Designing a small binder for the bromoperoxidase BpoC

An arginine on a loop of the target, non-heme bromoperoxidase BpoC, offers a positive charge beside a largely hydrophobic stretch of helix. Our binder has 70 residues in three helices. Every structure and every verdict on binding here is a computed prediction, with nothing measured.

Target: MEITLKTGVTLSYDIFGDPDGRPVLLVPGQHQASLFTQMQVPYLTKRGHRVITFDHRGVPPSQETPPPYTMEGLAEDVAALIEQLDVGPCAIVGYSLGATIILELAVERPELLTRAVLVGVPWKPSALHRAIREDALERLRAGVVMPPVMEGIYRAMYLFGPRALNRDAFIGPYLEGLRGLAESGGHGALGHAEASASYDPDPERIAGITVPCLVVGMEHDIMSPYPLARELAKLIPECTYREIKNSGHAALLEKPTEVNMLLDEFLGGPAH

Starting binder: MTPIERWLLRARALQLFEEEGLTAEEIRRILRDYLRKRYKRKGESADALEAALADMDEFVDEVEEYLRSE

Here is the predicted structure of the unmutated complex.
Amino acid sequence: MEITLKTGVTLSYDIFGDPDGRPVLLVPGQHQASLFTQMQVPYLTKRGHRVITFDHRGVPPSQETPPPYTMEGLAEDVAALIEQLDVGPCAIVGYSLGATIILELAVERPELLTRAVLVGVPWKPSALHRAIREDALERLRAGVVMPPVMEGIYRAMYLFGPRALNRDAFIGPYLEGLRGLAESGGHGALGHAEASASYDPDPERIAGITVPCLVVGMEHDIMSPYPLARELAKLIPECTYREIKNSGHAALLEKPTEVNMLLDEFLGGPAH
Amino acid sequence: MTPIERWLLRARALQLFEEEGLTAEEIRRILRDYLRKRYKRKGESADALEAALADMDEFVDEVEEYLRSE
Repeated sequence: MEITLKTGVTLSYDIFGDPDGRPVLLVPGQHQASLFTQMQVPYLTKRGHRVITFDHRGVPPSQETPPPYTMEGLAEDVAALIEQLDVGPCAIVGYSLGATIILELAVERPELLTRAVLVGVPWKPSALHRAIREDALERLRAGVVMPPVMEGIYRAMYLFGPRALNRDAFIGPYLEGLRGLAESGGHGALGHAEASASYDPDPERIAGITVPCLVVGMEHDIMSPYPLARELAKLIPECTYREIKNSGHAALLEKPTEVNMLLDEFLGGPAH
Repeated sequence: MTPIERWLLRARALQLFEEEGLTAEEIRRILRDYLRKRYKRKGESADALEAALADMDEFVDEVEEYLRSE
């Protein structure tokens, strides 16, 4: 399905599950919504949720718009989506970039949200995360193309935990696909990288969040280290922290059942 | 089927075998339903869908065999 937002972009979205179920909006990271569709959507719909997914601006089949993007602009897209689908106030779940978008949304438009789940939220960059982002921006702006296998192995080293990296059934198909990859994704890679790199939220704004939150950190997450996730959870007034052991940044794929159980437990409360 | 899509579906099959205890036949039904809907929505050809379904049948067998040997 498609919707033209009042923000001026046309997004592709899908709705799953019981039309009378409690609405849950899933906000992806720098990837297509298909990550959720494989692991989270089937579980949540089986639990009676009405699940909404979409692809961000710059991610086909959503409209490709030229950069720059900002976290504020991406949050305005999500706000417009909630309003124009008439699904608010709703529960919302974000992964990585999507979790950071939700953090901004919870500051600016708390009335649209009943509860928020922030999985692997990169709200405050470590020195390593900053270097990875700066390198990505420089390469994207210069049009530098790395060999796909080199790029894929490099990304795997910071996306996945040691257990997943050492399991051939998990990592082997990913590595096999690297040589066959054509350019994947739309024009949004630079825009999303810009939004991530420029986001530096004022702790005072975060401390004012009134939306009940769940922050999910992962033990081996290099991109969003769990001590920083704990710090965020302490800053948000009504917040639960949960930590997934033996997982890297990609917990949605590495530990899908554990993630899904945390989502259902937190979202299974009264509609509000 | 793209290499990323194949990887995600294989990861789904692995999860369904190990964590939900589903049979290969149950997993094929789930993944066939997904692929049919996705390929119809994207306007893909019938030949493209048939190739994706055959590839899916193959990797479900591969995952089952891996788990049997693990």

Edits always refer to the binder. Each step is compared with the template, the best design so far.

What is your best estimate of how E62R, in helix 3, affects binding? Result: it strengthens it, by this estimate, and joins the template. E62 has no lasting target contact, whereas R62 forms a salt bridge with target E176, as does binder R10 now. Replacing a negative charge near that glutamate plausibly helps.

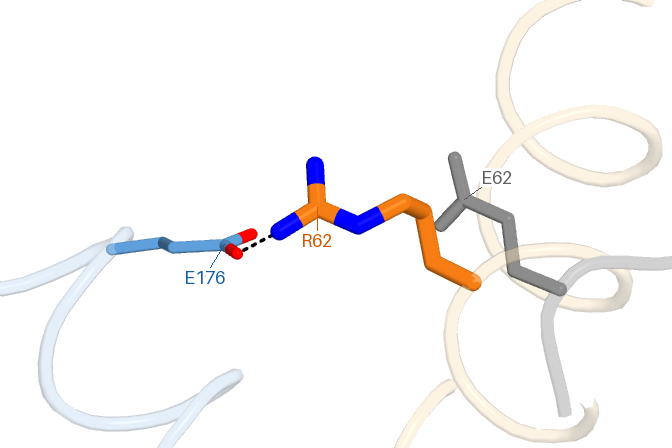
E62R beside target E176, with the old side chain gray, the new one orange and target residues blue. The close-ups each come from a single predicted structure, whose polar contacts are dashed; some don't hold up in repeat predictions, and the text doesn't count them.

What would you expect from W7F with Q15Y, both in helix 1? Result: expect stronger binding, probably; both are kept. The smaller ring at 7 stays against target Y174 and L253 but leaves F160 and L181. Y15 meets target M39 and P256, as Q15 does, perhaps covering them better. Neither edit can claim the credit alone.

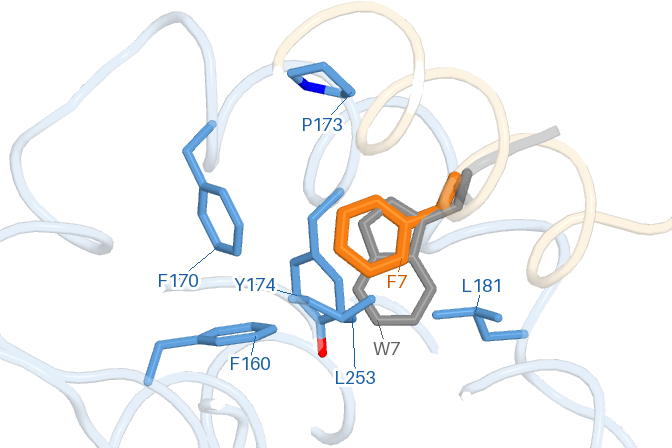
W7F among target F160, Y174, L181 and L253.

Is R62K a good idea or a bad one? Result: neither, as predicted binding holds steady, and R62 stays. Lysine loses the bridge to target E176 at no clear cost. Perhaps shedding the original glutamate matters more than making the bridge.

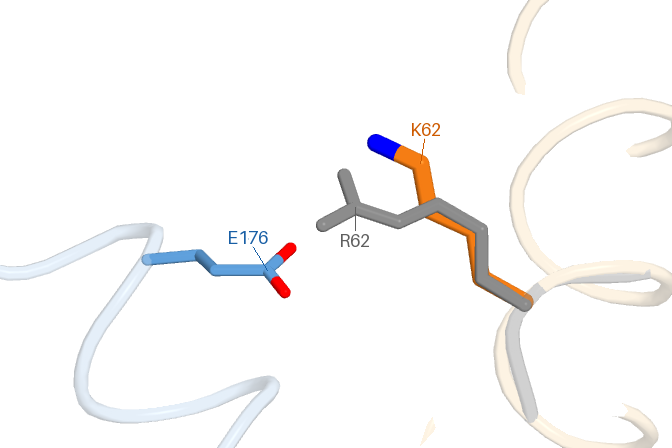
R62K beside target E176.

Should we prioritize L9I with L14F, in helix 1? Result: no, predicted binding falls, so the template stands. I9 only grazes target Q38, which L9 rests against. F14 keeps target A169 and F170 and adds R167. The weakened contact or the bulkier ring could be responsible.

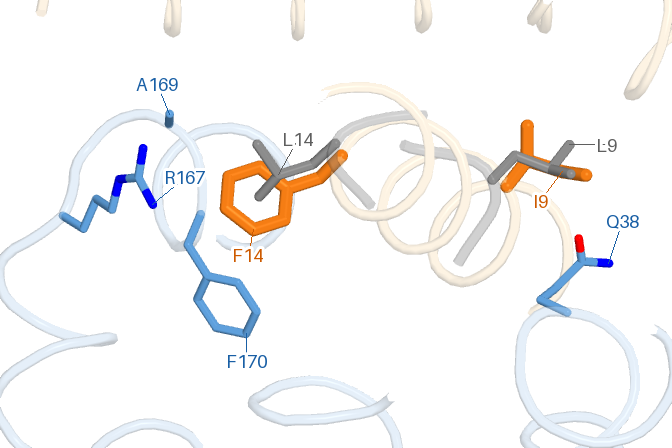
L14F and L9I with target Q38, R167, A169 and F170.

Does E18Y with R62P push affinity up or down? Result: far down in the prediction, and both are dropped. The binder can no longer be placed reliably, so its contacts are unknown. Tyrosine lacks the charge E18 uses to pair with target R167, and proline may disrupt helix 3 besides giving up the E176 bridge.

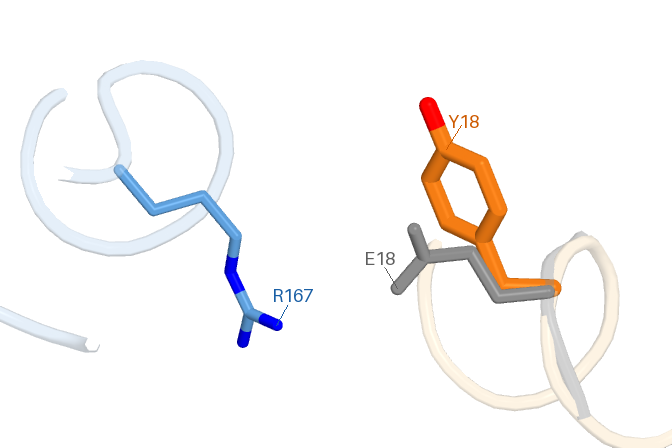
E18Y beside target R167.

How do you estimate R10A with E18D, in helix 1, will fare? Result: binding strengthens greatly, by this estimate, and both enter the template. A10 still touches target P173 but gives up the bridge to E176, while the shorter D18 keeps its bridge to target R167. Binder P3, F7 and R41 gain contacts with target G177, F170 and F16, respectively. Shorter side chains may let the helix settle closer.

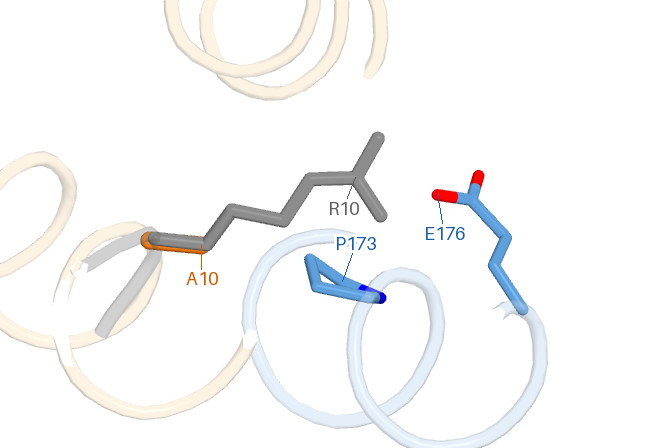
R10A with target P173 and E176.

What would you expect of I4N in helix 1 with K37E in helix 2? Result: expect roughly unchanged binding; neither is kept. Neither position holds a steady contact before or after, which may explain the tolerance. A new hydrogen bond from binder R41 to the backbone of target I15 brings no evident benefit.

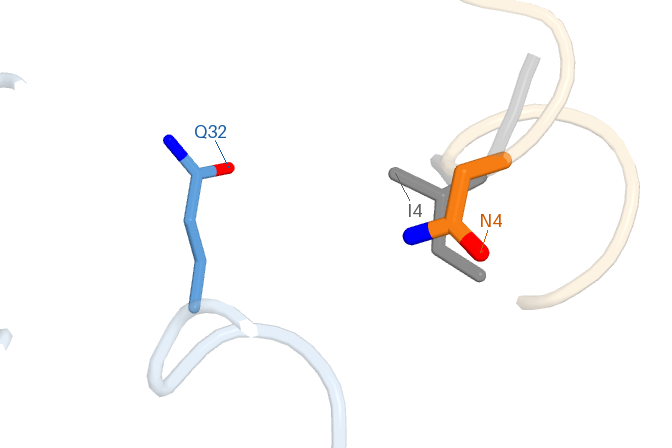
I4N near target Q32.

And L67I, in helix 3: good idea or bad? Result: neither, with modelled binding steady, so L67 remains. Leucine lies against target A169, while isoleucine only brushes A169 and R167. That contact seems to count for little.

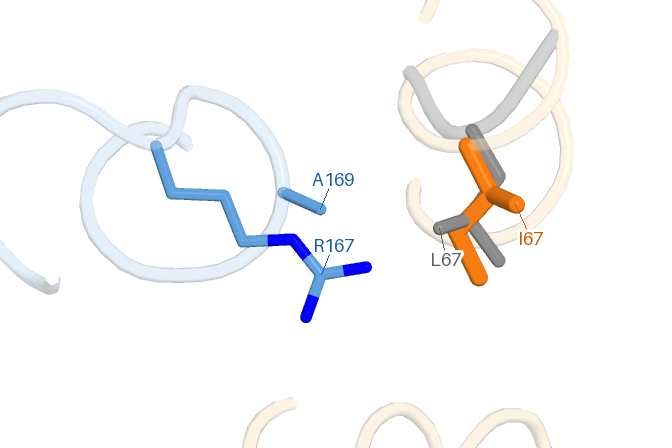
L67I near target R167 and A169.

Does R12V in helix 1 with Y34T in helix 2 deserve priority? Result: no, predicted binding falls steeply, and we discard both. R12 hydrogen-bonds to the backbone and side chain of target Q38, and Y34 also bonds to that glutamine. V12 retains only target M39, T34 holds nothing, and binder L9 loses Q38 too. The short replacements apparently dismantle the grip on Q38.

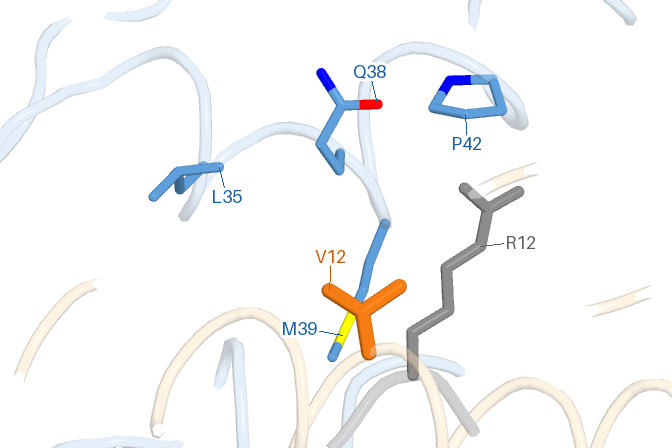
R12V with target L35, Q38, M39 and P42.

Which way does E70R, at the binder's tail, move affinity? Result: down, as modelled, so E70 stays. The glutamate forms a salt bridge with target R167. Arginine puts a positive charge there instead, presumably turning attraction into repulsion.

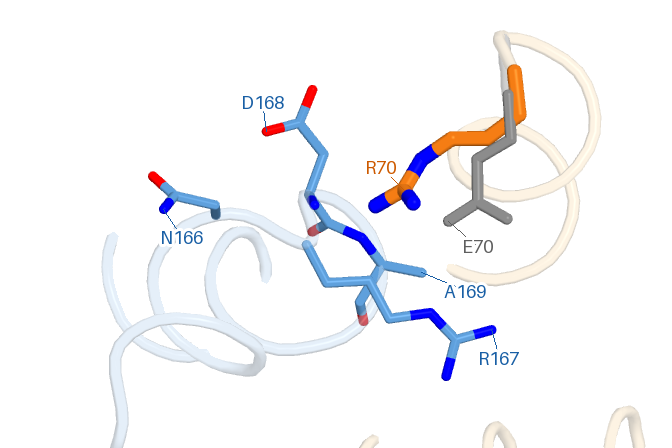
E70R near target N166, R167, D168 and A169.

What is your estimate for R6K, in helix 1? Result: binding is preserved, by this estimate, and the template keeps R6. The arginine bridges to target E176, and lysine makes no lasting contact. As at 62, this bridge looks dispensable when the positive charge remains.

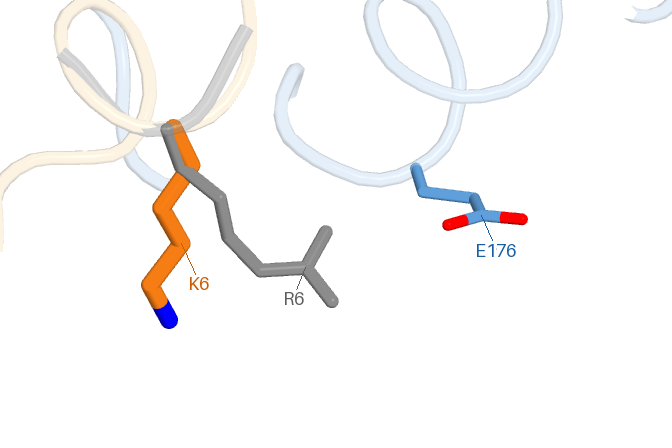
R6K beside target E176.

What would you expect from restoring two original residues, with D18E and R62E? Result: expect weaker binding, likely; neither is adopted. E18 still pairs with target R167, but E62 trades a salt bridge for a like charge near target E176. Repulsion there fits the earlier E62R result, although the longer acid at 18 may contribute.

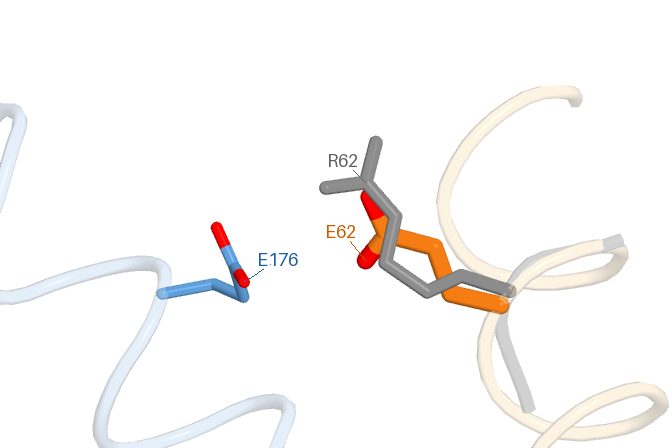
R62E beside target E176.

Is D47E, in helix 3, a good idea? Result: neither good nor bad, since computed binding holds steady, and D47 stays. Both acids sit clear of the target, so extra length has little to act on.

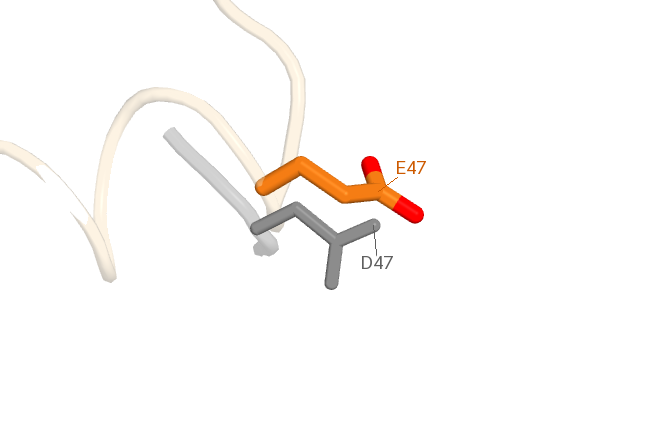
D47E, with no target residue close enough to draw.

Should we prioritize F7A in helix 1 with K42R in helix 2? Result: no, predicted binding falls sharply, and both are rejected. F7 nestles among target F160, F170, P173, Y174 and L253, whereas alanine reaches only F160 and Y174. R42 exchanges the lysine's salt bridge with target D14 for a hydrogen bond to the backbone of target P60, and the binder shifts. An underfilled hydrophobic patch is a likely cause, though the lost bridge may matter too.

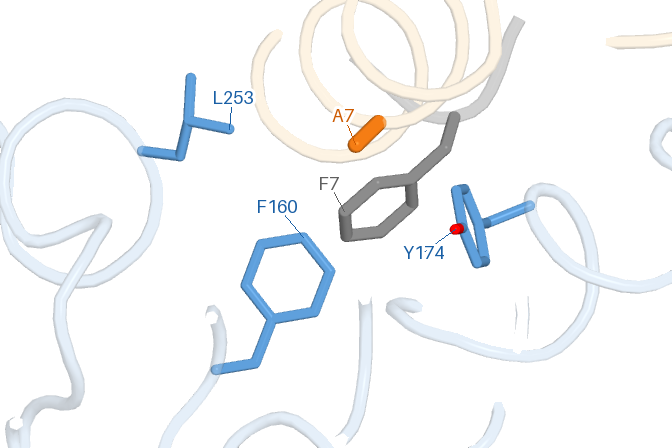
F7A with target F160, Y174 and L253, the old binder laid onto the new pose.

Does L14I with Y34Q send affinity up or down? Result: far down, by prediction, leaving the template unchanged. I14 keeps target A169 and F170 but loses R167. Q34 still hydrogen-bonds to target Q38, without the tyrosine's snug fit against it. Shape may matter at either position, though these modest contact changes hardly explain so large a drop.

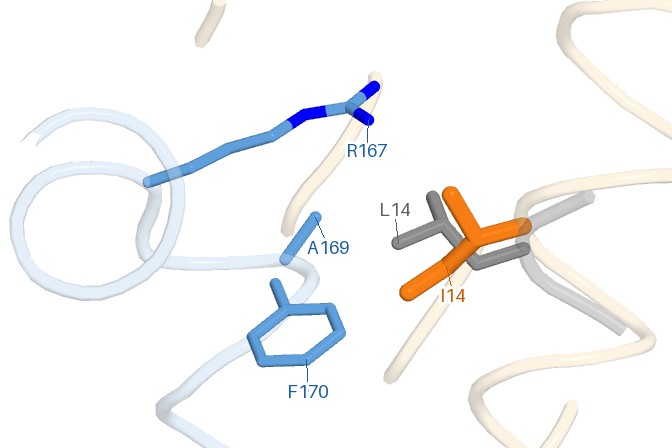
L14I with target R167, A169 and F170.

The best design overall carries W7F, R10A, Q15Y, E18D and E62R. It is predicted to bind far better than the start, with a confidently modelled interface.

Final binder: MTPIERFLLAARALYLFDEEGLTAEEIRRILRDYLRKRYKRKGESADALEAALADMDEFVDRVEEYLRSE

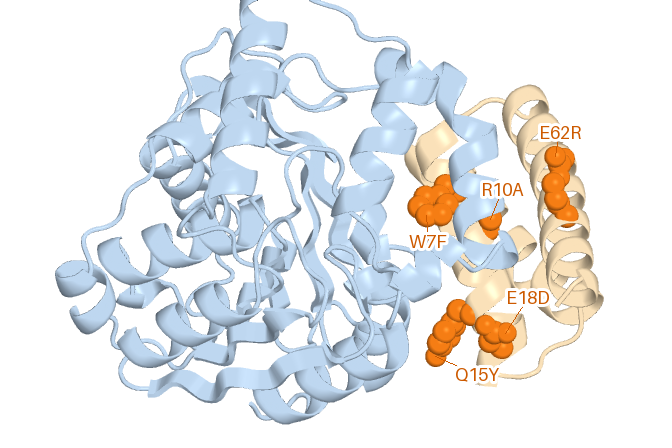
The final complex, target pale blue and binder pale orange, with side chains that differ from the start as orange spheres.

What, then, does this target want? The predictions favor a hydrophobic face on helix 1: phenylalanine at 7 against target F170, Y174 and L253, leucines at 9 and 14, and tyrosine at 15 over target M39 and P256. They favor R12 and Y34 holding target Q38, and small A10 together with D18. Much of this evidence comes from paired edits, so individual shares remain uncertain.

They also favor complementary charges: acids at 18 and 70 for target R167, arginine or lysine at 6 and 62 near target E176, and R41 and K42 left facing target D14. They argue against like charges beside R167 or E176, proline within helix 3, and stripping the large side chains from 7, 12 and 34.